# Substitutions in a minibinder against deazaflavin-dependent nitroreductase

Target, deazaflavin-dependent nitroreductase (possibly a single domain of it): MSSSSHYIRTNPFDRALNGFIGWLARRGVSLLGTAELSVRGRKSGEWRRLPVNPLPYEGGPYLVSARGHSEWVRNMRAAGGGRLQVGRRVQEFTAVELPDEEKPVVLRTYLKKWGWEVGRFFGDVSADSTDEELLAAAPRHPVFRITVQR

Starting minibinder: DEEFEEALKEFEEFLKEVERFFKEEPEFDEETKYGYAFFSFLKNFYLKDPKAALSLFVFLIHQ

Folding the sequences together gives this model.
């Protein structure tokens, strides 16, 4: 099992952020609910790691993509799960993507908590928007309900 | 905004906790060095403008 693949270096800021998040995870420190997500790359099969903020809510927790149909979203769709790490605890999970009609309550909960910063990704939709307005925004914001295994 | 203010309090407490941890950390490997550099940047930014520092951090961790 060789790990000798050559990687193109990322910019130093991204490496610093990733190092900080990984370091927090190793120390058992979680700022603002941040966890390190590991998901299999759909083409490479290699683990991809990034920070995420699992959203606590009924039936959840949920992973909400404020930025849309990103690479981690596409990988999550293919893998159907991954790993979350907070401190020394690593938890495998399975993921089910919500259909648009189930998203409004989750998006509203997300915007209530984070809208002060991430609202910019939702245009003029906010936590105060109607269910119809949130539903109209739903296709742009993938949401996964996750079930932690053990 | 109540959520923002609570996040700011948590952010400040977190920065203090991380600083204590780094004072106790033995020799850094490469990943830890990058993590420490980001922390140093973030703490210095927080000292100048707490709201902007929190906003940047939240912006970066919400994918």
């Amino acid at each position: 099992m060789s790990s000798s693949s050559h990687y193109i270096r990322t910019n130093p800021f991204d490496r610093a952020l990733n190092g900080f998040i990984g370091w927090l995870a190793r120390r058992g420190v979680s700022l603002l609910g941040t966890a390190e997500l590991s998901v299999r790359g759909r083409k490479s099969g290699e683990w991809r790691r990034l920070p995420v903020n699992p959203l606590p809510y009924e039936g959840g927790p949920y992973l909400v993509s404020a930025r849309g149909h990103s690479e981690w979203v596409r990988n999550m769709r293919a893998a159907g799960g991954g790993r979350l790490q907070v401190g020394r605890r690593v938890q495998e999970f399975t993921a089910v993507e919500l259909p648009d009609e189930e998203k409004p309550v989750v998006l509203r909960t997300y915007l209530k908590k984070w809208g002060w910063e991430v609202g910019r990704f939702f245009g003029d939709v906010s936590a105060d928007s109607t269910d119809e307005e949130l539903l109209a925004a739903a296709p742009r914001h993938p949401v996964f309900r996750i079930t932690v295994q053990r | 905004d109540e959520e923002f203010e609570e996040a700011l309090k948590e952010f400040e407490e977190f920065l203090k906790e991380v600083e204590r941890f780094f004072k106790e950390e033995p020799e850094f490997d490469e990943e830890t060095k990058y993590g420490y550099a980001f922390f140093s940047f973030l703490k210095n930014f927080y000292l100048k403008d707490p709201k902007a520092a929190l906003s940047l951090f939240v912006f970066l961790i919400h994918q």

The site included a target helix bearing F13, F20 and W23, flanked by the basic R15, R26 and R27, and a loop containing L31 and L32. The three-helix binder also reached target residues K113 to F121, and its tail lay near target N53 and R67.

All structures and outcomes here are computed predictions, with no binding measurements behind them. Each trial was compared with the parent sequence, the best design at that point.

## Around target W116, F13 and R15

Trial 1. Owing to L54Q, the predicted complex weakened sharply. L54, in binder helix 3, had rested against target W116, and with glutamine the binder could not be placed reliably. A polar amide is probably a poor substitute for leucine against an indole ring. The parent sequence was kept.

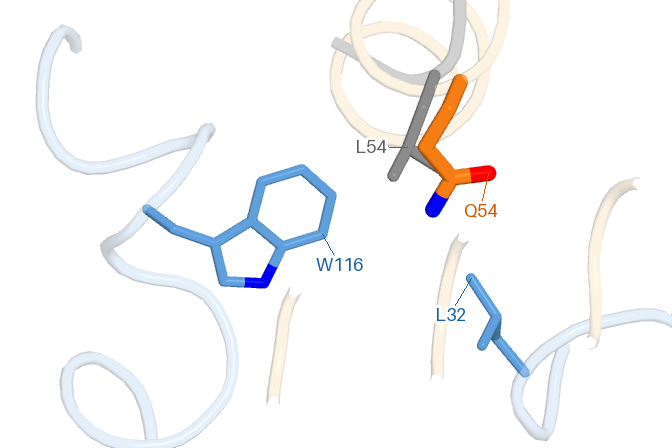
L54Q with target L32 and W116, showing the old side chain in gray, the new one in orange and target residues in blue. In every panel, a dashed line is a polar contact in that particular model; a bond that most other predictions lack is treated as absent in the text.

Trial 2. With E3I/F41W, the modelled complex seemed more loosely bound. E3, in helix 1, had lain against target K113, whereas isoleucine only grazed K112, K113 and W116. In helix 2, W41 met target F13 as F41 had. Either the lost charge beside the lysines or the larger ring could have been responsible, and neither was retained.

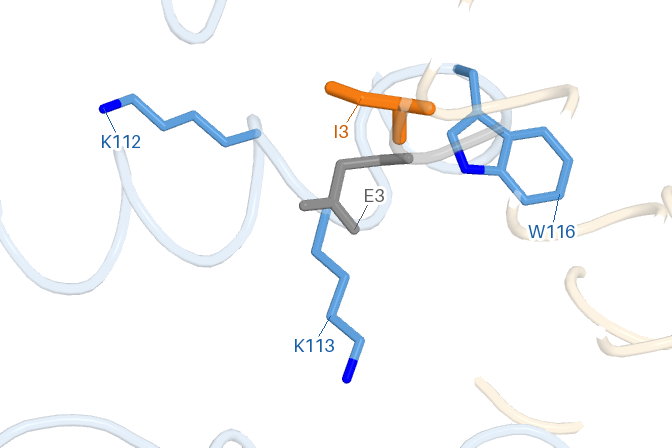
E3I with target K112, K113 and W116.

Trial 3. For A7Q/Q63M, the predicted verdict was an equivalent binder. In helix 1, A7 had touched only target W116. Glutamine also reached L32 and W114, and hydrogen-bonded to W116 and the K113 backbone. At the binder's C-terminus, methionine gave up the contact of Q63 with target L50 and only brushed R67, S70 and W72. The effects may have cancelled, or both may have been small. The parent sequence stood.

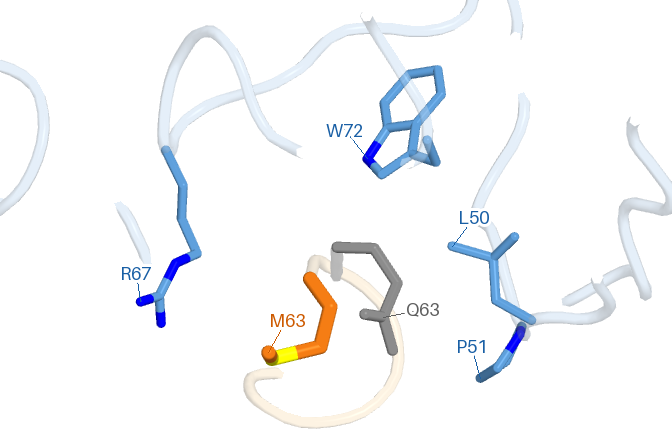
Q63M with target L50, P51, R67 and W72.

Trial 4. Owing to Y34D, the computed complex strengthened. Y34, in helix 2, had leaned on target R15 and A16 and hydrogen-bonded to R15. Aspartate lost A16 but formed a salt bridge with R15, suggesting that charge pairing suited this spot better than aromatic bulk. Binder I61 also gained contact with target T34. Y34D entered the parent sequence.

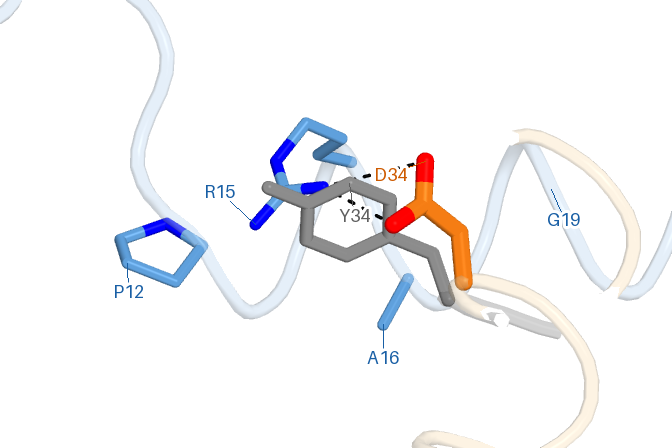
Y34D with target P12, R15, A16 and G19.

## The tail and the face along target F20 and W23

Trial 5. With H62Q, the predicted complex seemed more loosely bound. H62, in the tail, had nestled among target N53, Y110, W114 and V118, hydrogen-bonding to Y110 and, through its backbone, to R67. Glutamine preserved those bonds and added one to N53, but no longer fitted snugly against N53 or Y110. The flat ring probably filled this partly aromatic pocket better, so H62 stayed.

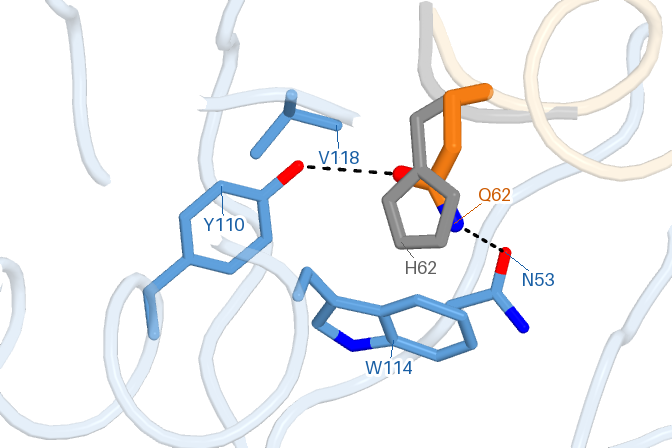
H62Q with target N53, Y110, W114 and V118.

Trial 6. E3Y/F57M gave a binder predicted to be impaired. Y3 still touched target K113 but lacked the complementary charge. F57, in helix 3, had contacted target F20, L31 and L32, while methionine kept only L31 and picked up I21. The salt bridges from binder E25 and D34 also disappeared. Losing a ring from this hydrophobic patch was a plausible cause, though not an isolated one. Both substitutions were dropped.

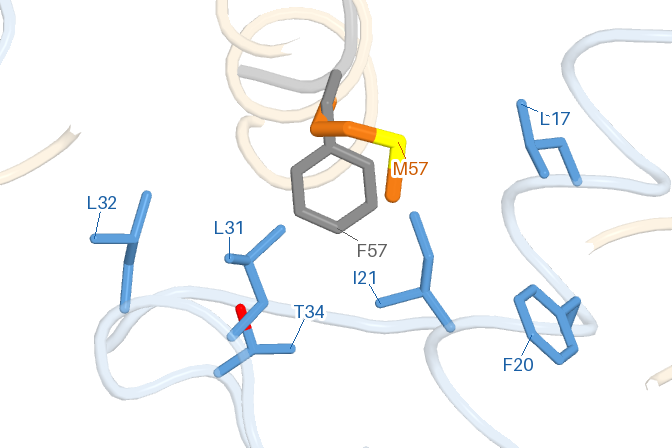
F57M with target L17, F20, I21, L31, L32 and T34.

Trial 7. Owing to F22L, the modelled complex weakened greatly. Both side chains at this helix 1 position touched target W23, so the direct contacts did not explain the size of the loss. Elsewhere, the hydrogen bond from binder E10 and the salt bridge from D34 were lost, hinting that the aromatic ring helped seat the binder. F22 was kept.

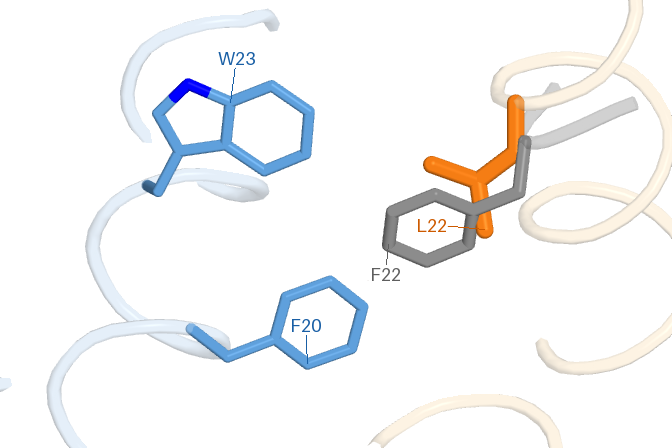
F22L with target F20 and W23.

Trial 8. With E25L/E31K, the computed complex seemed less tightly held. E25, in the loop after helix 1, had formed a salt bridge with target R27. E31, in helix 2, had formed one with R26 and touched G19. Neither replacement kept a stable contact. Leucine cannot pair with arginine and lysine would repel it, although their separate costs were unknown. Both glutamates stayed.

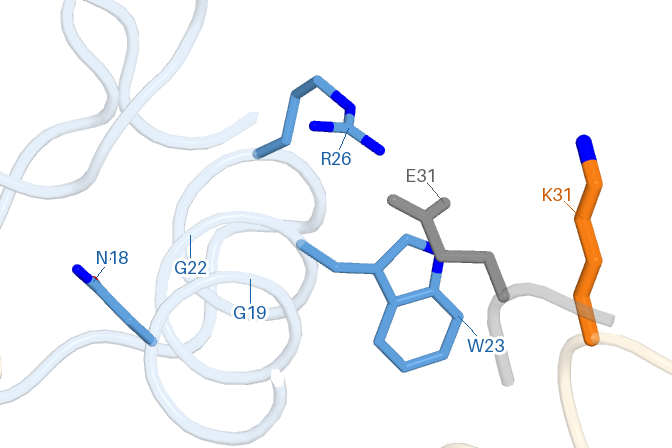
E31K with target N18, G19, G22, W23 and R26.

Trial 9. The prediction for F38I/L54I was a severely impaired binder. F38, in helix 2, had spanned target F13, A16, L17 and F20, of which isoleucine reached only F20. I54 scarcely met target W116. Both changes preserved hydrophobicity while thinning the contacts, suggesting that shape and reach mattered too. The loss could not be assigned to either alone, and the pair was discarded.

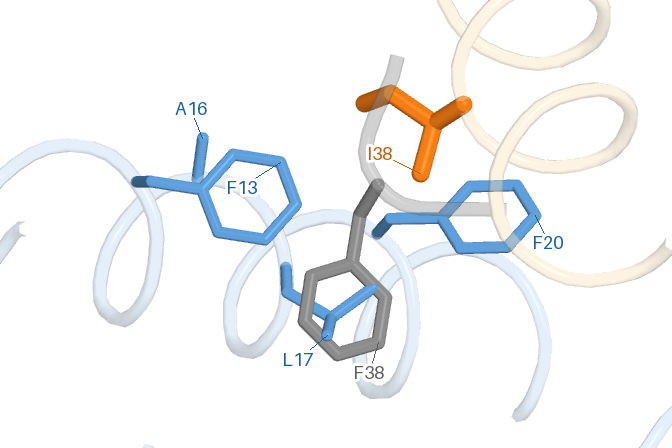
F38I with target F13, A16, L17 and F20.

## Target L32 and E117

Trial 10. Owing to E10M, the predicted complex weakened. E10, in helix 1, had both rested on target L32 and hydrogen-bonded to its backbone. Methionine kept the contact but not the bond, and a new backbone hydrogen bond between binder Q63 and target R67 apparently did not compensate. The parent sequence was unchanged.

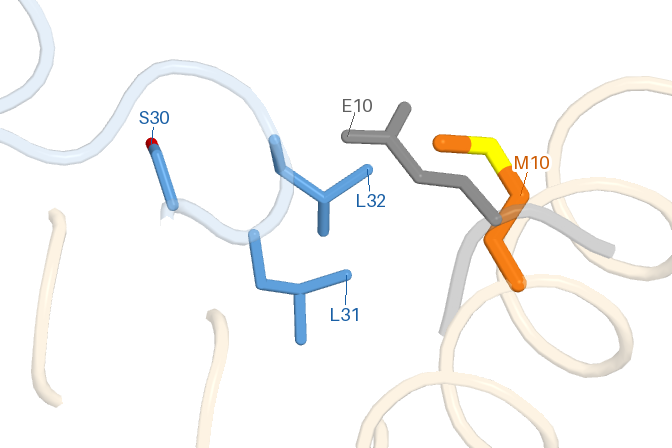
E10M with target S30, L31 and L32.

Trial 11. With S55Y, the modelled complex seemed more loosely bound. S55, in helix 3, had hydrogen-bonded to target E117. Tyrosine lay against W116 and E117 but lost that bond. A short, well-placed hydroxyl appeared to be worth more than added surface, and serine was retained.

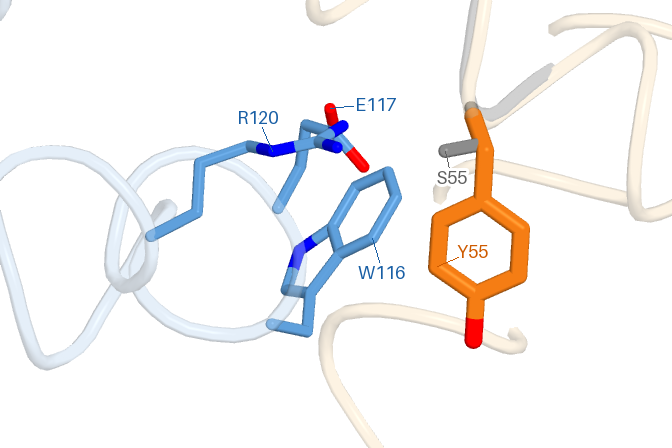
S55Y with target W116, E117 and R120.

Trial 12. For E10Y, the computed verdict was a greatly impaired binder. Like methionine, tyrosine touched target L32 without bonding to its backbone, which supported the importance of that hydrogen bond. The contacts did not show why tyrosine fared worse, though its rigid bulk may have contributed. E10 stayed.

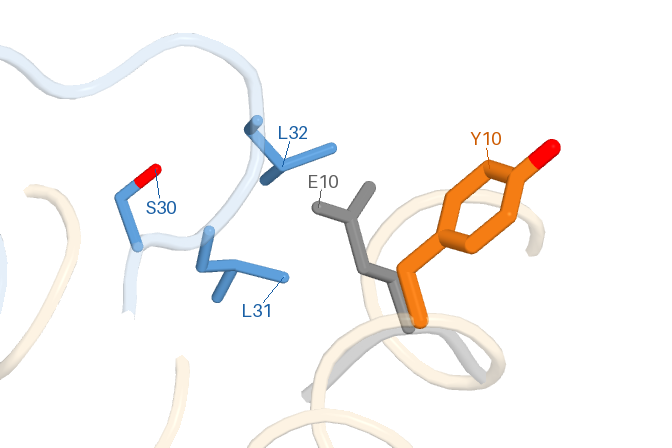
E10Y with target S30, L31 and L32.

## Helix 1 and the C-terminus

Trial 13. Owing to F21K, the predicted complex strengthened. F21, in helix 1, had contacted target W23, R27 and V29. Lysine kept W23 and V29, while binder E31 gained contact with W23. Lysine can lay its carbon chain along a tryptophan with its charge exposed, which may have suited this position, but the contacts offered no clear explanation. F21K joined Y34D in the parent sequence.

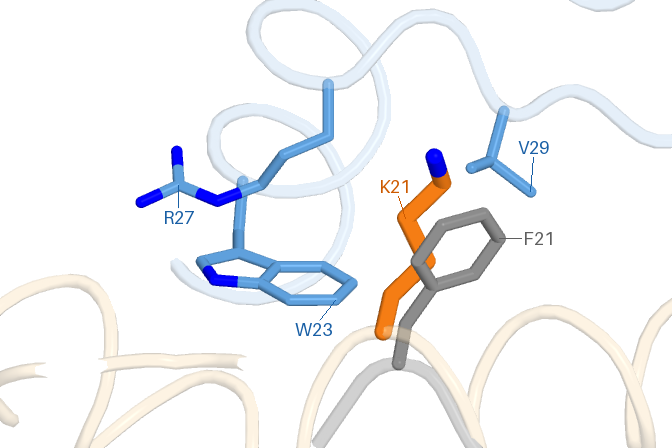
F21K with target W23, R27 and V29.

Trial 14. With F22M, the computed complex seemed more weakly bound. Methionine still touched target W23, but binder E31 lost its contacts with G22 and W23, and D34 no longer lay against R15. As with leucine, removing the ring appeared to unsettle other parts of the interface. F22 remained.

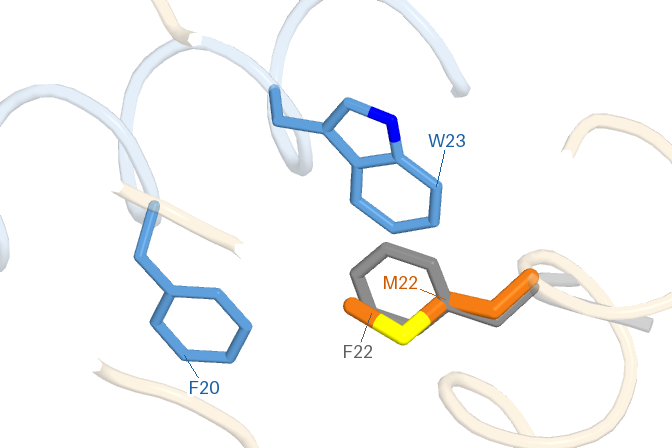
F22M with target F20 and W23.

Trial 15. F14V/Q63E gave a binder predicted to be improved. F14, in helix 1, had touched target F20, L24, V29, S30 and L31, whereas valine touched only L31. Binder F57 regained a contact with L32 that had lapsed with F21K. At the C-terminus, glutamate kept target L50 but lost P51. The smaller valine may have let the helices settle, or the added negative charge may have suited nearby target R67, although no salt bridge appeared. Neither could be credited alone, and both entered the parent sequence.

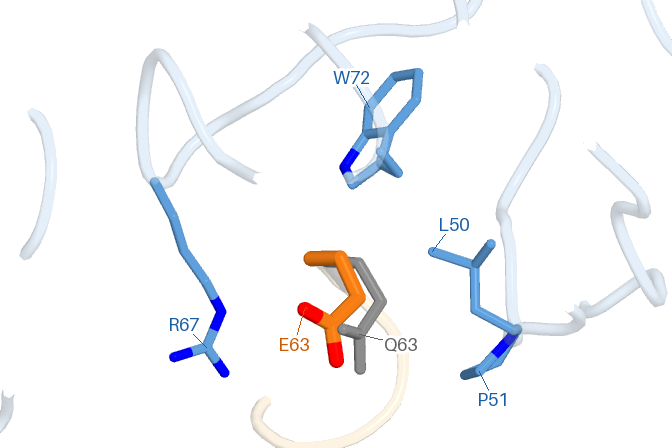
Q63E with target L50, P51, R67 and W72.

Trial 16. With E63D, the modelled complex stayed about as strong as before. Aspartate left target L50 for R67 and W72, forming a salt bridge with R67 and a backbone hydrogen bond to W72. Binder I61 meanwhile lost contact with target N53. The new bonds brought no net gain, perhaps because a chain end can adopt several comparable arrangements. E63 was kept.

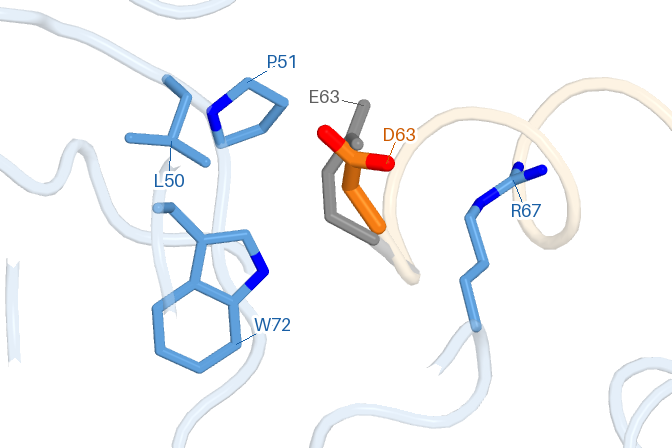
E63D with target L50, P51, R67 and W72.

## The whole interface

The best design carried F14V/F21K/Y34D/Q63E. It was predicted to bind far better than the starting minibinder, with a confidently modelled interface.

Final sequence: DEEFEEALKEFEEVLKEVERKFKEEPEFDEETKDGYAFFSFLKNFYLKDPKAALSLFVFLIHE

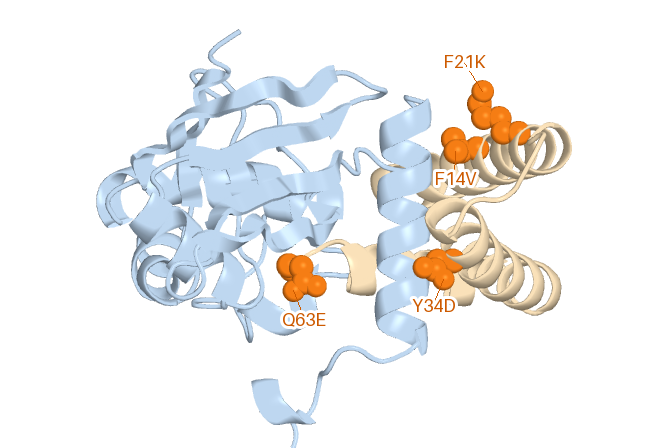
The final complex, with the target in pale blue, the binder in pale orange and side chains that differ from the start as orange spheres.

The predictions favored leucine at binder position 54 against target W116, phenylalanine at 22 against W23, and histidine at 62 beside Y110 and W114. They also supported F38 and F57 on the hydrophobic surface around target F20, though these were changed only in pairs. Binder F11, V58, F59 and I61 contributed nonpolar contacts but went untested.

Among polar positions, the models preferred binder E10 bonded to the target L32 backbone and S55 bonded to E117. They favored aspartate at 34 near target R15, although that salt bridge was absent from the final model. Paired trials also pointed to acids at 25, 31 and, less certainly, 3, facing target R27, R26 and K113. Lysine suited binder position 21, valine at 14 did well alongside E63, and position 63 accepted either acid.

The predictions argued against exchanging hydrogen bonds or salt bridges for hydrophobic bulk, and against treating nonpolar side chains as interchangeable. More contact was not reliably better: every retained substitution touched fewer target residues than the side chain it replaced.